Q: What are the two sequences?

A: The target is a thioredoxin-like fold domain-containing protein from Granulosicoccus: MLPELILYFREGCHLCEDMEQLLGELLEPDTFHLTRVDIDEDPVLRERYNVRVPVLSLVRLSQNRGSETGAHLEPIAVRSIADLPSDDEQIVLSEHFLDLEAVREALASYNRKLLAACTSPAE

The starting binder is a nanobody: QVQLQESGGGLVQAGGSLRLSCAASGSIDSIDLMGWYRQAPGKEREQVAGITPSGVTNYADSVKGRFTISRDNDTVYLQMNSLKPEDTAVYYCAAFRLPRDLLLPLEIYWGQGTQVTVSS

Backbone model:
């Protein structure tokens, strides 16, 4: 289960293109999923992100809905704009300029939490 | 270990140019990103520019169009044109290594810094 990154972008944004190219150059492609969200396709996204793009976020691990134990974590799958996480379901890692240290630490922390959940006994 | 040595700093009048160089040595066989940072007195260190081995670059908004980063193997250059007094800072070279183990943090190596002073 790979971490899901969301890149909020706008067409013609050079900083957005730079951030996406750096991600592809610096991170192994099979270590994460990248969802590209064009903010101009939704008036709410446009209002929220207009001057902020590029924004890179990580979808938080959440408890599996319907699990009564609470010990099982699953990545939130983002399959469409309608499935985008709310603000408390994602962590902003970078705006405008790629913060490689923040991104790497967040991915490492995410993977450690996922591994711990797979090996932790139910309480 | 990676050692980074900056050079090319100095005093220049506003509107002038300087070229910074950063030579990497030591265990340099998997440096994934190199870049320039700067820190003015009383301010936090900020990113200026970065470059990948394939030549993908990025720049802070405050320097875009005036500064150009380039790379020749493990030596990185920063061409600084149209310098302003606001560019006065200590400039640091940085090198970044991403360990193959995804659970490990980024390795960051810093140079000692070179002073750039832009007089009006």
């Amino acid at each position: 289960m790979l971490p899901e990154l969301i890149l909020y972008f706008r067409e013609g944004c050079h900083l957005c293109e730079d951030m996406e190219q750096l991600l592809g150059e610096l991170l192994e492609p099979d270590t994460f999923h990248l969802t590209r969200v064009d903010i101009d396709e939704d008036p709410v996204l446009r209002e929220r992100y207009n001057v902020r793009v590029p924004v890179l976020s990580l979808v938080r691990l959440s408890q599996n809905r319907g699990s009564e134990t609470g010990a099982h974590l699953e990545p939130i799958a983002v399959r469409s704009i309608a499935d985008l996480p709310s603000d408390d379901e994602q962590i902003v890692l970078s705006e405008h300029f790629l913060d490689l240290e923040a991104v790497r630490e967040a991915l490492a922390s995410y993977n450690r939490k996922l591994l711990a959940a797979c090996t932790s006994p139910a309480e | 270990q990676v050692q980074l040595q900056e050079s090319g700093g100095g005093l220049v009048q506003a509107g002038g140019s300087l070229r910074l160089s950063c030579a990497a040595s030591g265990s340099i066989d998997s440096i994934d990103l190199m870049g320039w940072y700067r820190q003015a007195p009383g301010k936090e260190r900020e990113q200026v520019a970065g470059i990948t081995p394939s030549g993908v670059t990025n720049y802070a908004d405050s320097v875009k169009g005036r500064f150009t980063i380039s790379r020749d193997n493990d030596t990185v250059y920063l061409q600084m044109n149209s310098l302003k007094p606001e560019d006065t800072a200590v400039y640091y070279c940085a090198a970044f290594r991403l360990p193959r183990d995804l659970l490990l943090p980024l390795e960051i190596y810093w140079g000692q810094g070179t002073q750039v002073t832009v007089s009006s």

Numbering is sequential along each chain, not by an antibody scheme. All structures and outcomes here are computed, and real binding may differ.

Q: Where does the nanobody sit?

A: Mainly on two helical stretches. Its CDR2 loop meets the one carrying target L22, E25 and L26, while CDR3 lies along the one carrying target L100 and R104.

Q: The first step mutates S to N at position 54, N to F at 58, L to D at 98 and L to S at 103. Is binding enhanced?

A: No, predicted binding is greatly diminished. Binder S54 originally hydrogen-bonds to target E25, and the other three rest against the helices. The variant has no reliable placement, so its contacts are unknown. Putting a charge beside greasy target L26, at binder 98, may be costly.

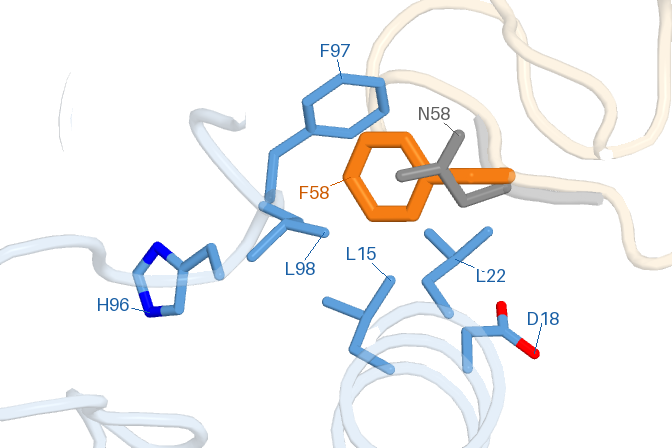
N to F at 58, overlaid on the earlier pose near target D18, L22 and F97, with old side chains gray, new ones orange and target residues blue. Dashes in these pictures mark polar contacts in a single prediction; the text follows the consensus of the predictions, so the two can differ.

Q: Are L to Q at 98, D to S at 101, L to D at 102 and L to Y at 106 an upgrade?

A: No, a large predicted downgrade, without a dependable pose. These CDR3 leucines cover target L26, T31 and L100, and more polar replacements probably suit that surface poorly.

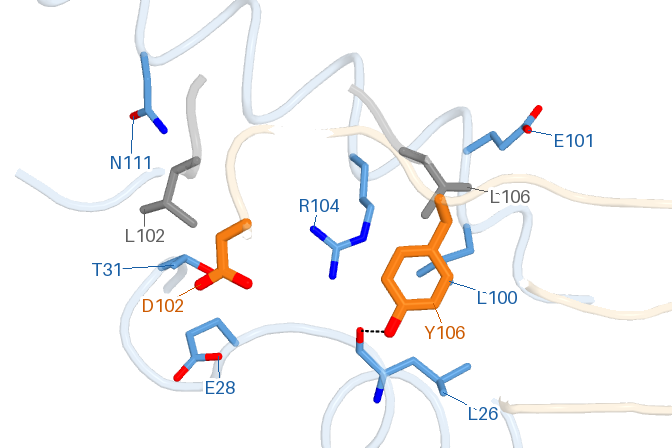
L to Y at 106 and L to D at 102, near target T31, L100 and R104.

Q: D to I at 101, L to H at 103, P to E at 105 and I to E at 108: good idea or bad?

A: Bad; predicted binding drops sharply and the placement is uncertain. Binder I108 lies against target E101, so glutamate there might be repelled, though any of the mutations could be responsible.

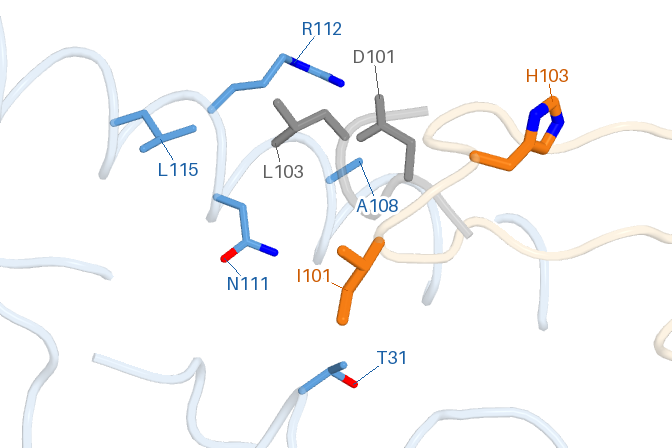
L to H at 103 and D to I at 101, overlaid on the earlier pose near target N111 and R112.

Q: Do Y to R at 59 and L to G at 104 make a stronger binder?

A: No, a far weaker one in the prediction, with no trustworthy pose. Binder Y59 only grazes the target, while L104 bonds through its backbone to target R104. Glycine keeps that backbone but may loosen the loop.

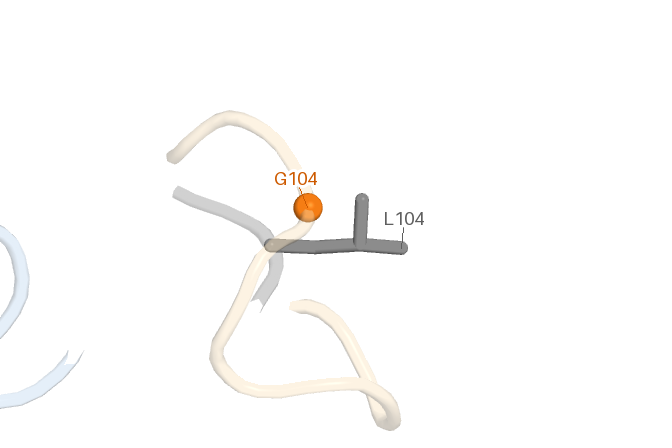
L to G at 104, with no target residue near enough to draw.

Q: Is binding enhanced by D to I at 32, N to F at 58, L to W at 102 and L to H at 106?

A: No, it is expected to be much diminished, and no pose is convincing. Bulky rings may fit poorly where smaller side chains meet target L22, T31 and L100. The starting sequence remains the working design.

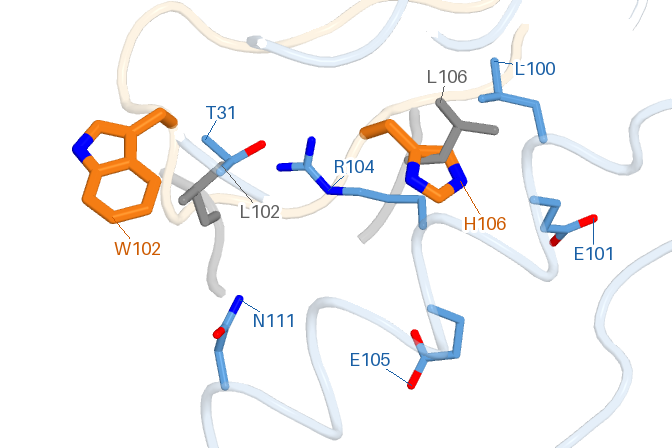
L to H at 106 and L to W at 102, overlaid on the earlier pose near target T31 and L100.

Q: Are N to Q at 58 and Y to I at 59 an upgrade?

A: Yes, a predicted upgrade, and both carry forward. Binder N58 touches target D18 and L22. The longer glutamine keeps L22, reaches target F97 and L98, and hydrogen-bonds to the latter's backbone. Binder T52 and D61 gain hydrogen bonds to target E25 and H96 respectively, while binder L103 loses its bond to target R112. Position 59 stays peripheral, so glutamine's reach is the likelier explanation.

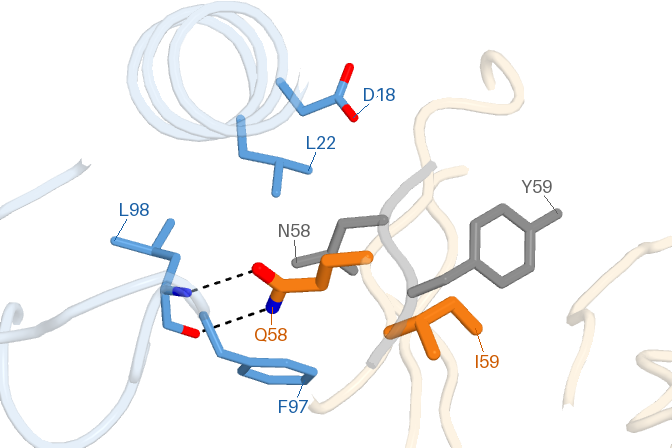
N to Q at 58 and Y to I at 59, near target L22, F97 and L98.

Q: P to I at 99 and I to L at 108: good idea or bad?

A: Neither; predicted binding holds steady, so the working design stands. Position 99 bonds to target R104 through its backbone, which isoleucine also supplies. Leucine at 108 eases away from target E101, and small gains and losses elsewhere may cancel.

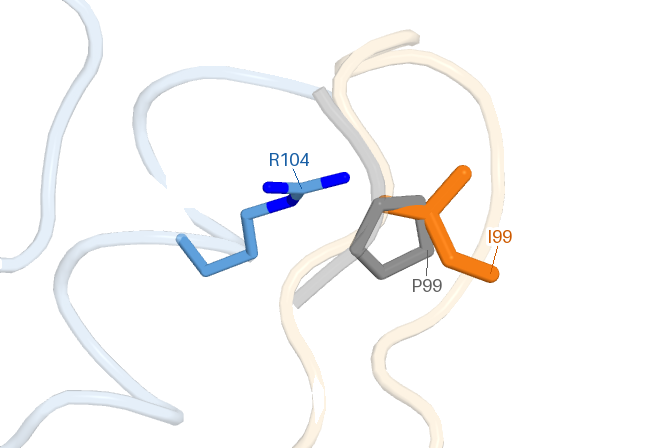
P to I at 99, beside target R104.

Q: Do I to W at 59 and R to Q at 100 make a stronger binder?

A: No, a weaker one as modelled. Binder R100 forms a salt bridge with target E28, which neutral glutamine cannot replace, and tryptophan only brushes the target. The lost charge pairing is a plausible cause.

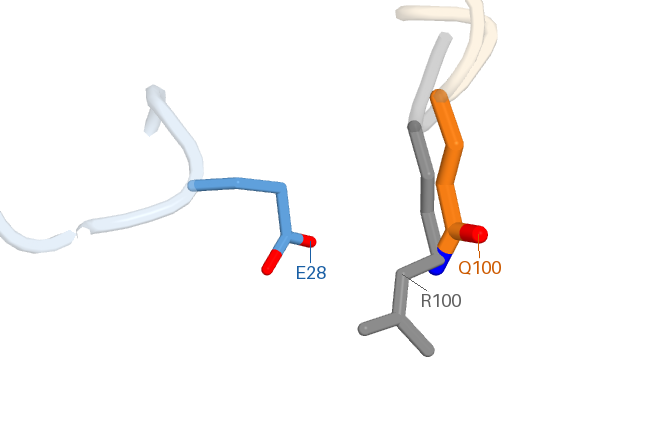
R to Q at 100, beside target E28.

Q: Is binding enhanced by L to I at 102 alone?

A: Yes, predicted binding is enhanced, and the mutation is kept. Leucine contacts target T31, R104 and L107; isoleucine retains R104 and L107. The contacts don't explain the gain, though branching nearer the backbone might steady CDR3.

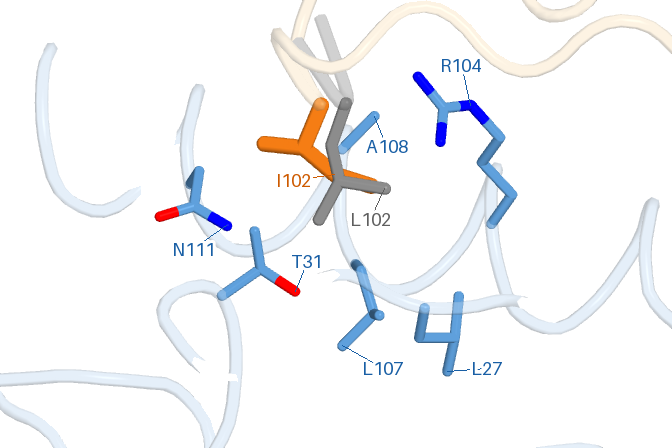
L to I at 102, near target T31, R104 and L107.

Q: Are D to S at 32, V to L at 56, F to H at 96 and L to I at 98 an upgrade?

A: Yes, a predicted upgrade, and all join the working design. Binder L56 adds target D18 to valine's contacts with Q21 and L22, and binder S54 gains a backbone bond to target E25. Binder I98 still covers target L26, L100 and R104, while positions 32 and 96 lose touch with the target. A snugger CDR2 may help, but no mutation is isolated.

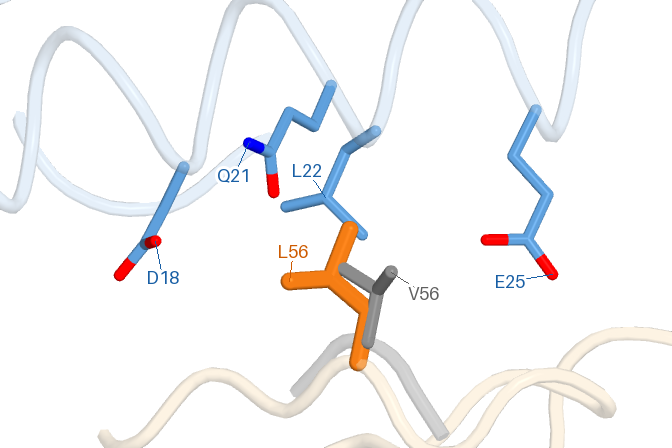
V to L at 56, near target D18, Q21 and L22.

Q: L to Y at 56 and D to T at 101: good idea or bad?

A: Bad; predicted affinity falls steeply. The nanobody shifts, with tyrosine meeting target L26 instead of D18, Q21 and L22. Binder 99 and 101 both lose their backbone bonds to target R104. Either an oversized ring or a reshaped CDR3 could be the trigger.

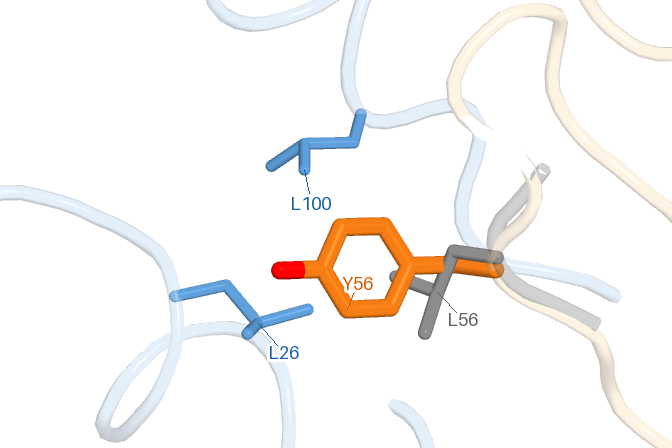
L to Y at 56, with the old binder overlaid on the new pose, near target L26 and L100.

Q: Do L to R at 56 and T to K at 57 make a stronger binder?

A: No, it is predicted to be weaker. Arginine gains a salt bridge to target E25 but gives up D18, and position 57 remains marginal. An exposed charge pair may not repay the loss of leucine's fit.

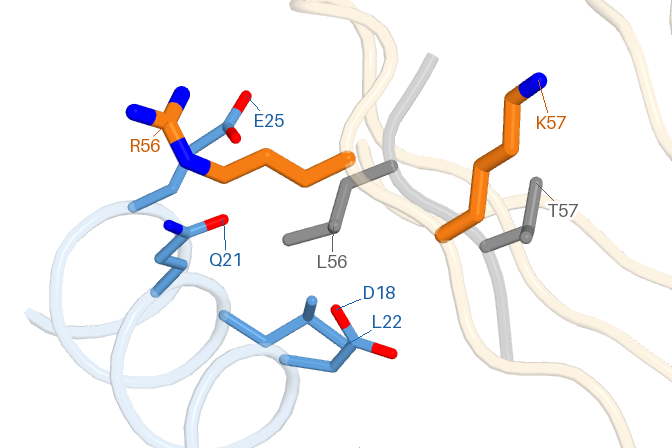
L to R at 56 and T to K at 57, near target D18, L22 and E25.

Q: Is binding enhanced by Q to H at 58 and R to K at 100?

A: No, modelled binding is greatly diminished. Histidine keeps target F97 but loses L22 and the bond to target L98. Lysine still touches target E28, which points toward position 58.

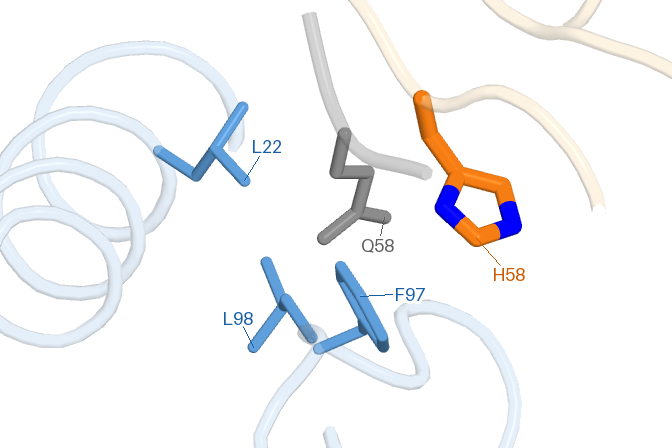
Q to H at 58, near target L22, F97 and L98.

Q: Are L to S at 56 and L to P at 106 an upgrade?

A: No, a large predicted downgrade. Serine hydrogen-bonds to target Q21 and E25 but leaves L22, and proline leaves target L100. Binder D61 also loses its bond to target H96. Uncovering those leucines probably costs more than the new bonds return.

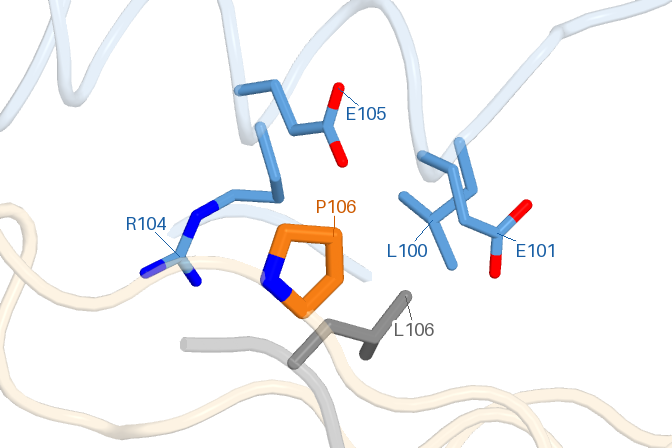
L to P at 106, near target L100, E101 and R104.

Q: L to Y at 33, S to G at 54, Q to L at 58 and I to Y at 59: good idea or bad?

A: Bad; expected binding drops a long way. Binder L58 cannot make glutamine's bond to target L98, G54 keeps only the backbone bond to target E25, and D61's bond to target H96 disappears. Binder Y33 keeps target L26 but loses L100, and Y59 stays peripheral. The missing hydrogen bonds may account for the drop.

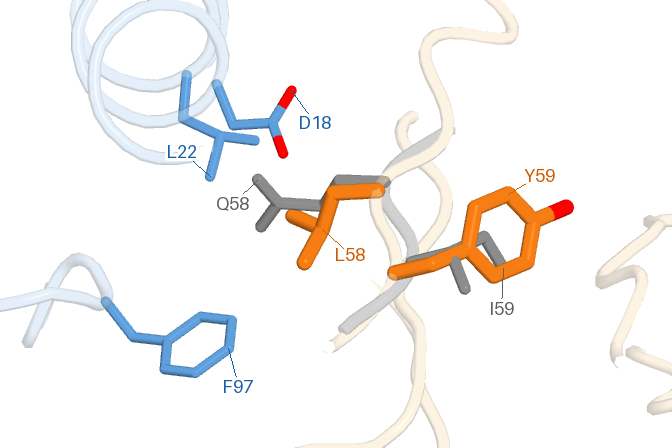
Q to L at 58 and I to Y at 59, with the old binder overlaid on the new pose, near target D18, L22 and F97.

Q: Do L to Y at 33 and P to S at 53 make a stronger binder?

A: Yes, stronger in the prediction, and both are kept. Tyrosine in CDR1 again touches target L26 without L100, and serine, like proline, only skims target E25. These contacts don't explain the improvement, but it suggests Y33 alone doesn't account for the previous step's loss.

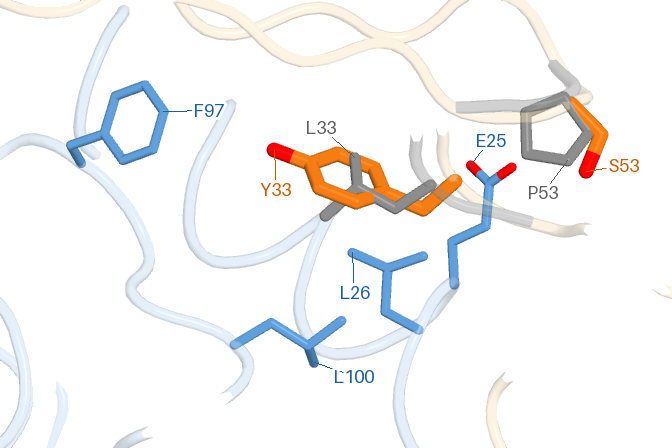
L to Y at 33 and P to S at 53, near target E25, L26 and L100.

Q: Which design is best overall?

A: That one, with a confidently modelled interface and far better predicted binding than the start: QVQLQESGGGLVQAGGSLRLSCAASGSIDSISYMGWYRQAPGKEREQVAGITSSGLTQIADSVKGRFTISRDNDTVYLQMNSLKPEDTAVYYCAAHRIPRDILLPLEIYWGQGTQVTVSS

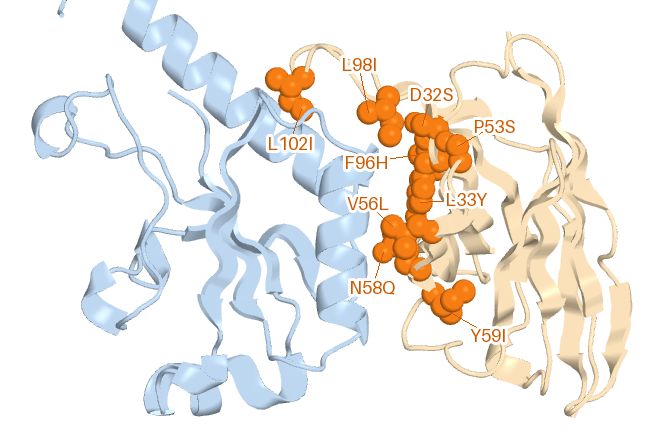
The final complex, target pale blue and binder pale orange, with side chains that differ from the start as orange spheres.

Q: What does this target want from a binder?

A: The predictions favor aliphatic side chains over its leucines: binder L56 on target L22, I98 on L26 and L100, I102 on L107, and L106 on L100. They also favor well-placed polar partners: binder T52 and S54 for target E25, Q58 for the target L98 backbone, D61 for target H96, and R100 beside target E28. The CDR3 backbone at 99, 101 and 104 should stay bonded to target R104.

They disfavor rings or leucine at 58, and trading aliphatic contacts for polar or aromatic ones at 56, 98, 102 and 106, although those mutations all come in groups, which leaves individual blame uncertain.